Design review of a nanobody against a PilZ domain protein

The surface covered by this nanobody was a stretch of β-strands and adjoining loops on a PilZ domain-containing protein from Nitrospirota. Structures and outcomes alike were computed, with nothing measured in a laboratory.

Target: MDQAVTTTDRSPCPRNDRLDTMSAEKERKVRKARRVELRCTLRFSSGEIEGDATVTNISTSGCRAESDINMAEGLDVQVILQLPNQSLPVNVERASVRWVSGNAFGLSFNLFFPSERARLHTFLGHIK

Starting nanobody: QVQLVESGGGLVQAGGSLRLSCAVSGRTPFNSFFGWFRQAPGKEREFVATIDRVFGNTLYADSVKGRFTISRDTAKNMVFLQMNSLKIEDTALYYCAVLQNPAGRNVYAPENYDYWGQGTQVTVSS

Here is the predicted structure of the unmutated complex.
């Protein structure tokens, strides 16, 4: 599950004043984790090892990618994204491998300068 | 620590060509840019071209687009600037520079580059 959808809080009785807060927070989380289908090149580095991957979907908080390099759950990497029709790559200072399935893996973007995150956000908004 | 040594400058007639080289020694981080800048007498240092270490994307100043080409030889850790159709206005001291870990910093701005070579003089005569 690429999105960390937290608890589903079914509206219990009318006395549960926190339901609206939980619903709003889940709605905000879903919007923040909005994934866009996109193929682009990603380079990653864990210090001594550099590799290529193909992004298959992405949000401002993470991506799904495929690589011939065997990734390990829990591995932290620096990431550079080559977005289509952009002359400057987007830098993610630290991402973590959250899951691995065959050649595919999921990354969470853990350390992301706000200006770089904004560049990605703006780009993804143009894709719909 | 990174060291940069430019070479290939000289005197050339307008319309001619010249190829600058920059030998890069030392480690550069994964997310580095290699740039060429120039400074004519009495002027501020200005951006010419840059290439990223990883993807090889290039950016050029408008004044040199179509005439200059930046490139890398990764195996030799060299950066090149091929300059064609040279104009008198291209006369300047040309610098090679490295921007490490851009973090959203402007790659066109010389103040963001961390290491610089000594420069190589290019003089274009009529």
């Amino acid at each position: 599950m690429d999105q960390a959808v937290t608890t589903t809080d079914r509206s219990p009785c009318p006395r549960n004043d926190r339901l609206d807060t939980m619903s709003a927070e889940k709605e905000r989380k879903v919007r923040k984790a909005r994934r866009v289908e996109l193929r682009c090149t990603l380079r990653f580095s864990s210090g001594e090892i550099e590799g290529d991957a193909t992004v298959t979907n992405i949000s401002t908080s993470g991506c799904r990618a495929e690589s011939d390099i065997n990734m390990a759950e829990g591995l932290d990497v620096q990431v550079i994204l080559q977005l289509p029709n952009q002359s400057l790559p987007v830098n993610v200072e630290r991402a973590s491998v959250r899951w691995v399935s065959g050649n595919a893996f999921g990354l969470s973007f853990n350390l992301f300068f706000p200006s770089e995150r904004a560049r990605l956000h703006t780009f993804l908004g143009h894709i719909k | 620590q990174v060291q940069l040594v430019e070479s290939g400058g000289g005197l050339v007639q307008a319309g001619g060509s010249l190829r600058l080289s920059c030998a890069v020694s030392g480690r550069t981080p994964f997310n580095s840019f290699f740039g060429w800048f120039r400074q004519a007498p009495g002027k501020e240092r200005e951006f010419v071209a840059t290439i990223d270490r990883v993807f090889g994307n290039t950016l050029y100043a408008d004044s040199v687009k179509g005439r200059f080409t930046i490139s890398r030889d990764t195996a030799k850790n060299m950066v090149f600037l091929q300059m064609n159709s040279l104009k008198i206005e291209d006369t300047a001291l040309y610098y090679c520079a490295v921007l490490q870990n851009p973090a959203g910093r402007n790659v066109y701005a010389p103040e963001n580059y961390d290491y610089w070579g000594q420069g190589t003089q290019v003089t274009v005569s009529s």

Residues were numbered sequentially along each chain, without an antibody numbering scheme. Each design was one mutation of the incumbent, the best binder up to that point.

1. N31H changed a CDR1 asparagine that lay against the target's Ile80. Following the mutation, the binder was predicted to bind about as strongly as before. The pose shifted and histidine touched both Ile80 and the target's Asn91, with no evident benefit. The starting design remained the incumbent.

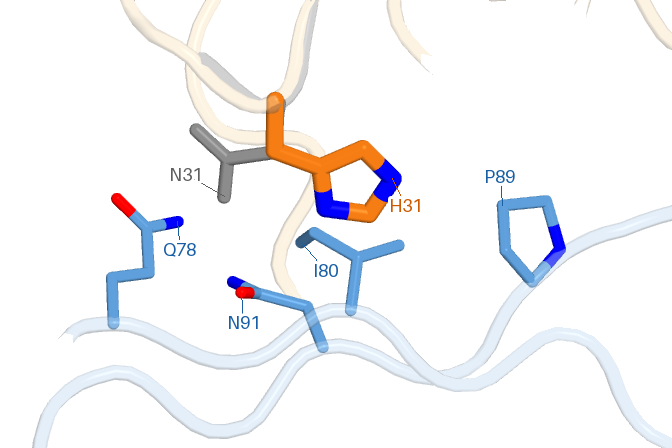
N31H near target Gln78, Ile80, Pro89 and Asn91, with the old binder laid onto the new pose, the old side chain gray, the new one orange and target residues blue. Each close-up shows one of several predicted models, with close polar atoms joined by dashes; some don't hold up in repeat predictions, and the text doesn't count them.

2. R53V replaced a CDR2 arginine that formed a salt bridge with the target's Glu50. Predicted binding was worse than the incumbent's. Valine made no lasting contact and the pose moved, perhaps because its β-branched side chain, which forks next to the backbone, suited the loop poorly.

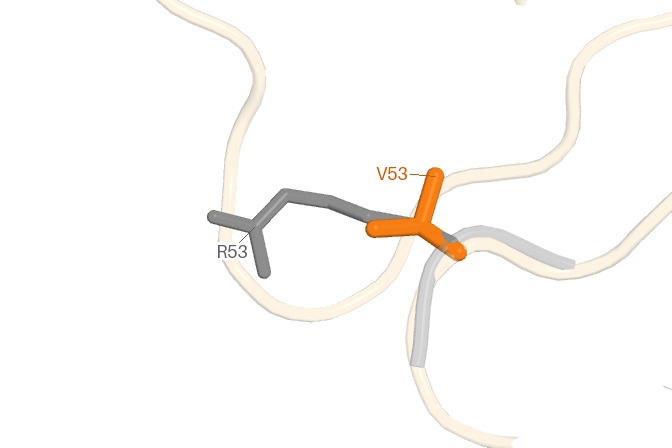
R53V, with the old binder laid onto the new pose and no target residue close enough to draw.

3. V54I enlarged a CDR2 valine resting on the target's Arg43 and Ile80. The design underperformed the incumbent in the prediction. It could not be placed reliably on the target, suggesting little room for an extra carbon.

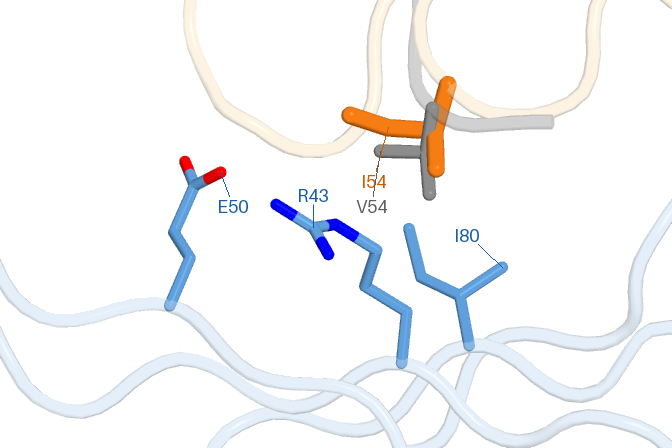
V54I beside target Arg43, Glu50 and Ile80.

4. R53G removed the side chain that paired with the target's Glu50. Against the target, this form was predicted to perform on a par with the incumbent, which stayed. Glycine made no steady contact, so the salt bridge appeared dispensable here, and its loss alone did not explain the valine result.

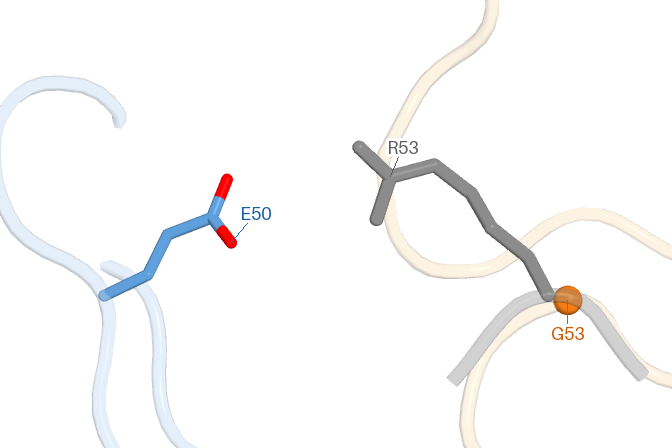
R53G beside target Glu50.

5. F30N replaced the CDR1 phenylalanine lying across the target's Arg43, Phe44, Ser45, Glu50, Gln78 and Ile80. The prediction made it likely a far poorer binder than the incumbent. No dependable pose emerged, probably because a short polar amide could not cover the patch that the ring had buried.

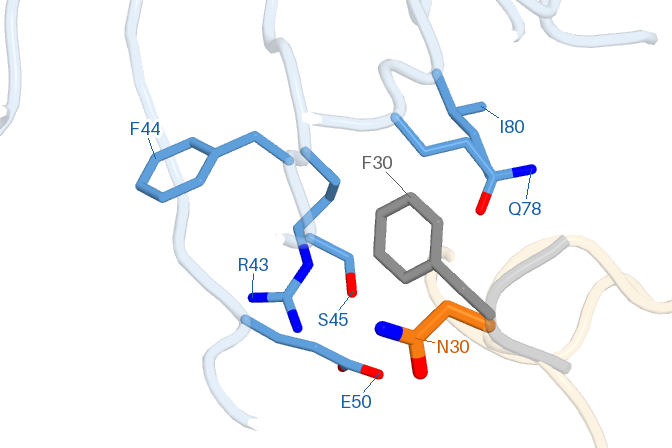
F30N laid onto the earlier design's pose, with target Arg43, Phe44, Ser45, Glu50, Gln78 and Ile80.

6. P102L changed a CDR3 proline that grazed the target's Asn91. The modelled interaction benefited, and this design became the incumbent. Leucine only brushed the target's Leu88 and Asn91, while the binder's Asn31 lost touch with target Ile80. These contacts hardly explained the gain, though removing proline may have relaxed the loop.

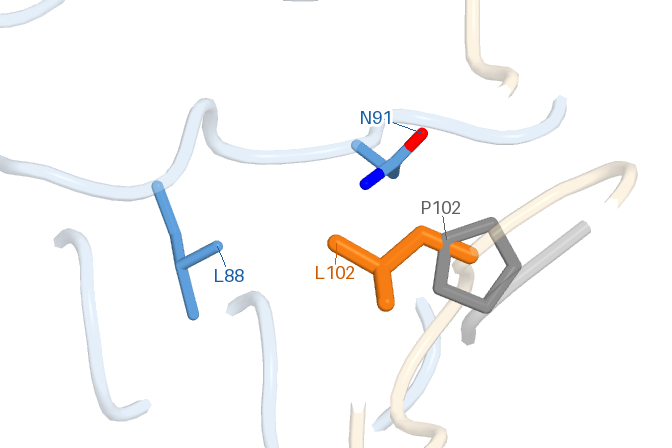
P102L beside target Leu88 and Asn91.

7. A103R put a long, charged side chain where a CDR3 alanine met the target's Phe113. Following the mutation, the binder was expected to bind more weakly. Arginine kept that contact and added a salt bridge to the target's Glu93, which perhaps did not repay the cost of ordering the side chain and stripping away its water.

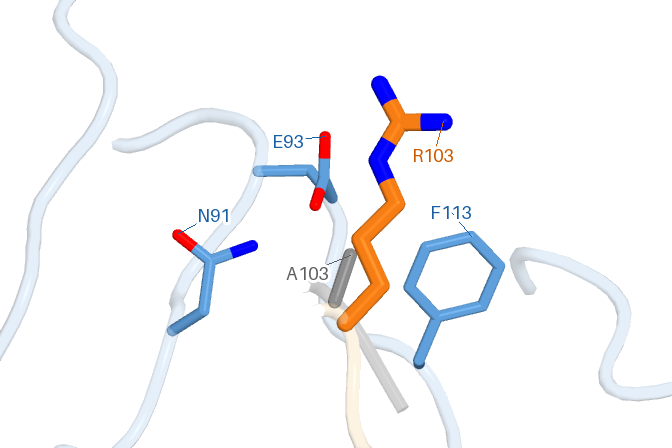
A103R beside target Asn91, Glu93 and Phe113.

8. D52E lengthened a CDR2 aspartate at the fringe of the target's Pro89. Computed binding was worse than the incumbent's. Glutamate lay more fully against Pro89, possibly pressing a charge onto a nonpolar ring that offered it no partner.

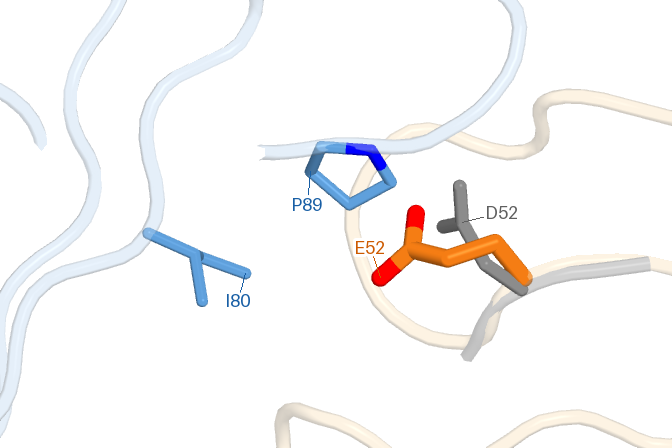
D52E with target Ile80 and Pro89, the old binder laid onto the new pose.

9. F30M exchanged the binder's ring that now covered target Arg43, Phe44, Ser45, Glu50, Gln78, Val79 and Ile80. The design far outperformed the incumbent in the prediction and succeeded it, carrying P102L along. Methionine held that patch apart from Glu50, and the binder's Arg53 came near the like-charged target Arg43. A flexible nonpolar chain may have fitted the strands better than a rigid ring.

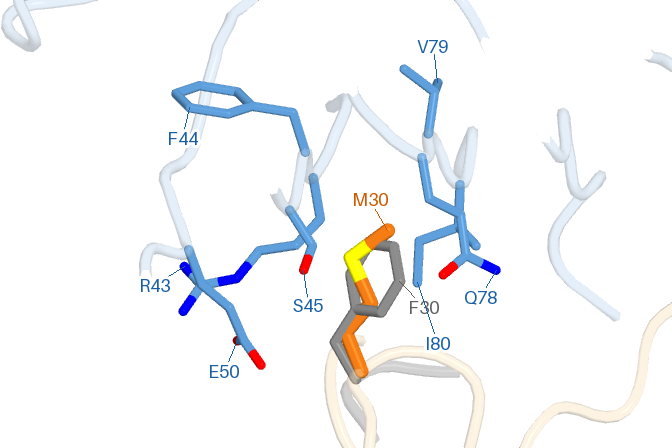
F30M with target Arg43, Phe44, Ser45, Glu50, Gln78, Val79 and Ile80.

10. V54L altered the binder's valine against target Arg43 and Ile80. This form was predicted to perform far worse than the incumbent, and its placement was uncertain. As with isoleucine, a larger side chain seemed not to fit, although it was just as hydrophobic.

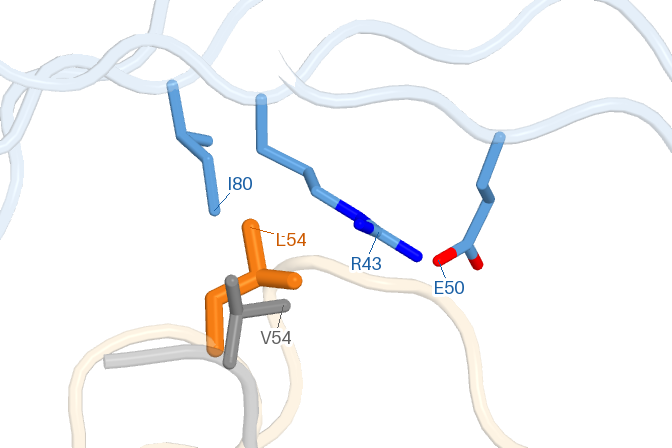
V54L laid onto the earlier design's pose, with target Arg43, Glu50 and Ile80.

11. N112S shortened a CDR3 asparagine that had no lasting contact with the target. By prediction it was likely on par with the incumbent, and it was not kept. Serine also stayed off the target, and a contact gained between binder Val107 and target Leu88 made no evident difference.

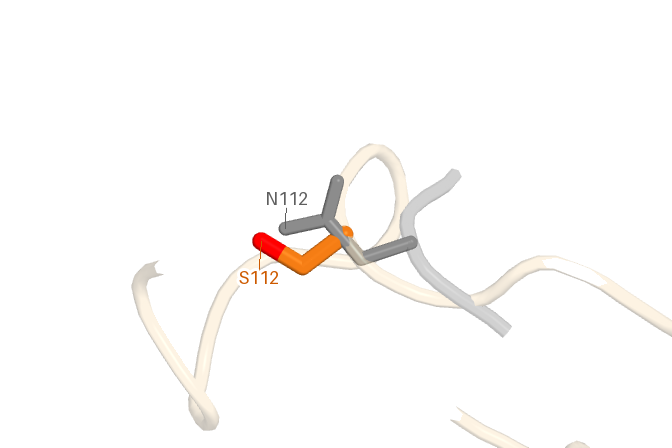
N112S, with no target residue close enough to draw.

12. F55I replaced the CDR2 phenylalanine seated on the target's Thr41, Ile80, Leu81, Gln82 and Pro89. The modelled interaction suffered badly, and no trustworthy pose was found. Nonpolar character alone was apparently insufficient, and the site may have needed a broad, flat ring.

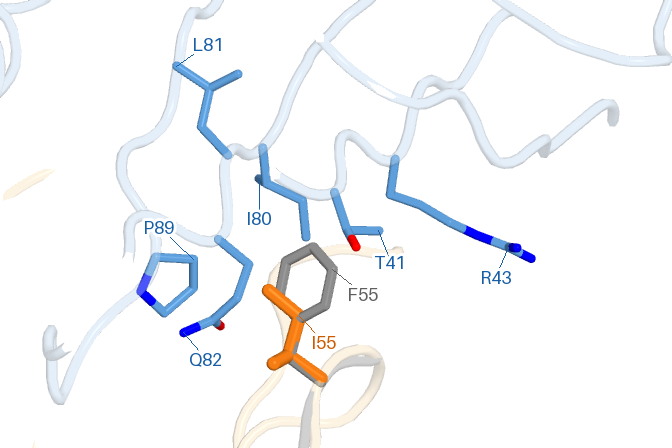
F55I laid onto the earlier design's pose, with target Thr41, Arg43, Ile80, Leu81, Gln82 and Pro89.

13. F55N substituted an amide for the same ring, between the target's Thr41 and Pro89. Following the mutation, the binder was predicted to bind far more weakly. It too lacked a reliable pose, consistent with a need for aromatic bulk.

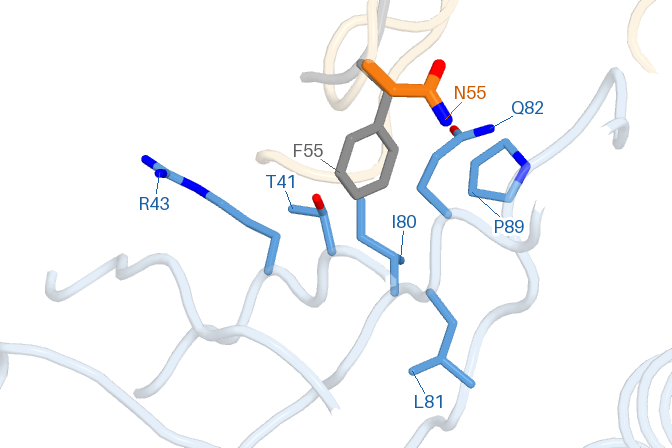
F55N laid onto the earlier design's pose, with target Thr41, Arg43, Ile80, Leu81, Gln82 and Pro89.

14. R53T replaced the binder's arginine, which now bridged to target Glu50 while lying close to target Arg43. Predicted binding was far worse than the incumbent's. Threonine made no steady contact, and the binder's Met30, Val54 and Leu102 lost the target's Val79, Ile80 and Leu88, respectively. Binder Asp52 gained target Pro89, and binder Val107 gained target Leu88. Since valine had also hurt and glycine had not, β-branching was a plausible cause, although those designs were made from an earlier incumbent.

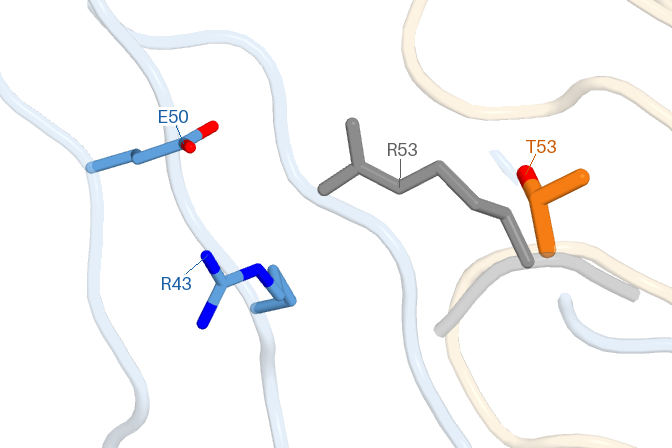
R53T beside target Arg43 and Glu50.

15. M30K changed the binder's methionine spanning target Arg43, Phe44, Ser45, Gln78, Val79 and Ile80. In the prediction, the design fell far short of the incumbent and could not be placed with confidence. Lysine has a similar reach, but would presumably have buried a positive charge near Arg43.

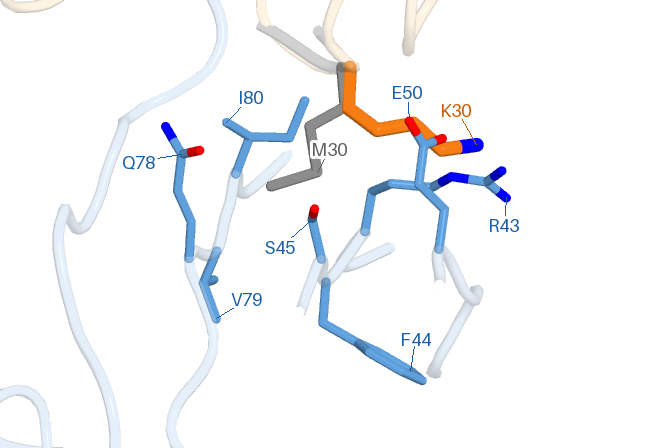
M30K laid onto the earlier design's pose, with target Arg43, Phe44, Ser45, Gln78, Val79 and Ile80.

16. F33W enlarged a CDR1 ring that touched the target's Leu88 and Pro89. This form was predicted to perform better than the incumbent and took its place. Tryptophan kept only Leu88, which the binder's Leu59 and Leu102 no longer touched, and binder Asn57 gained a hydrogen bond to the backbone of target Ser87. The larger ring may have settled this target loop into a better position.

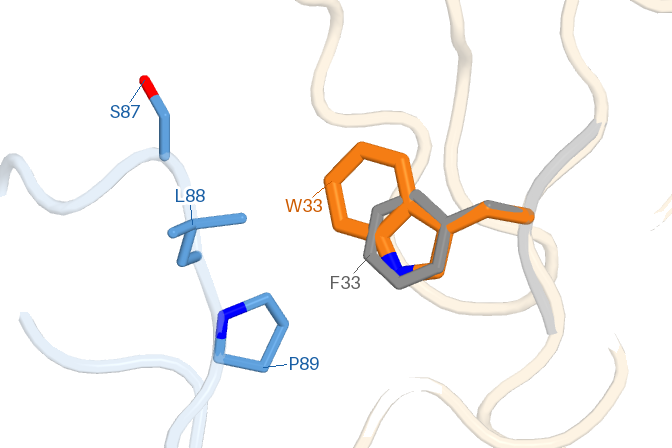
F33W with target Ser87, Leu88 and Pro89, the old binder laid onto the new pose.

17. N57K replaced the CDR2 asparagine that rested on target Ser87 and hydrogen-bonded to its backbone and to target Gln82. The prediction made it likely a far poorer binder than the incumbent. Lysine lost both bonds, leaning on Gln82 and bonding to the backbone of target Gln86 instead. It probably overreached a site suited to a short amide.

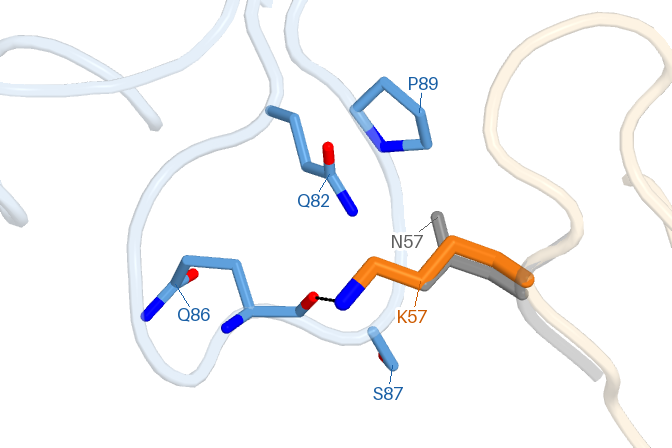
N57K beside target Gln82, Gln86, Ser87 and Pro89.

18. F55W enlarged the binder's ring lying on target Thr41, Ile80, Gln82 and Pro89. The modelled interaction was essentially unaffected, and the incumbent stood. Tryptophan extended onto the target's Leu42, Arg43 and Leu81, suggesting that the site accepted either aromatic without rewarding the extra area.

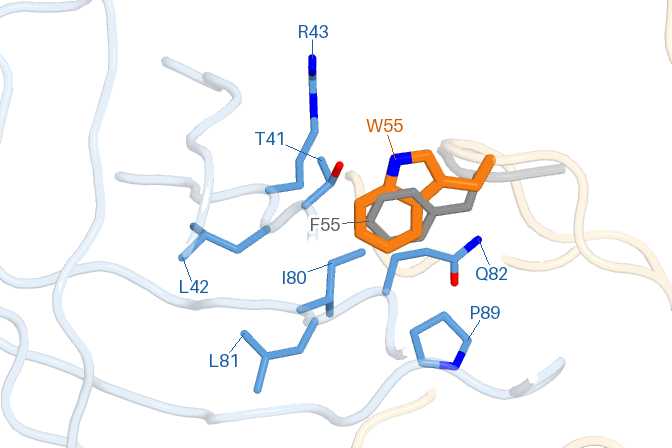
F55W with target Thr41, Leu42, Arg43, Ile80, Leu81, Gln82 and Pro89.

The best design carried P102L, F30M and F33W. It was predicted to bind far better than the starting nanobody, with a confidently modelled interface.

Final nanobody: QVQLVESGGGLVQAGGSLRLSCAVSGRTPMNSWFGWFRQAPGKEREFVATIDRVFGNTLYADSVKGRFTISRDTAKNMVFLQMNSLKIEDTALYYCAVLQNLAGRNVYAPENYDYWGQGTQVTVSS

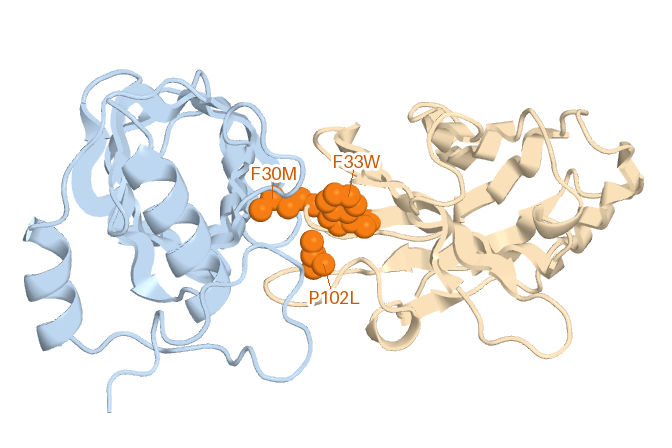
The whole final complex, with the target pale blue, the binder pale orange and the side chains changed from the start as orange spheres.

Overall, the predictions favored nonpolar cover of the strands around the target's Ile80, supplied by binder positions 30, 54 and 55. Position 30 did best with methionine, position 54 with the compact valine, and position 55 with phenylalanine or tryptophan. Along the neighboring target loop, they favored tryptophan at binder position 33 against Leu88 and asparagine at 57 bonding to Gln82 and Ser87. In CDR3, leucine was preferred to proline at 102, and alanine to arginine at 103, against target Phe113. The final model also paired binder Arg27, Asn31 and Asn101 with target Glu48, Asn91 and Gln78, respectively, though the value of those polar links was not isolated.

The predictions argued against polar or charged residues at binder position 30, β-branching at 53, extra bulk at 54, loss of the ring at 55, and longer charged side chains at 52, 57 and 103. On this target, they favored a close fit over added salt bridges or a wider footprint.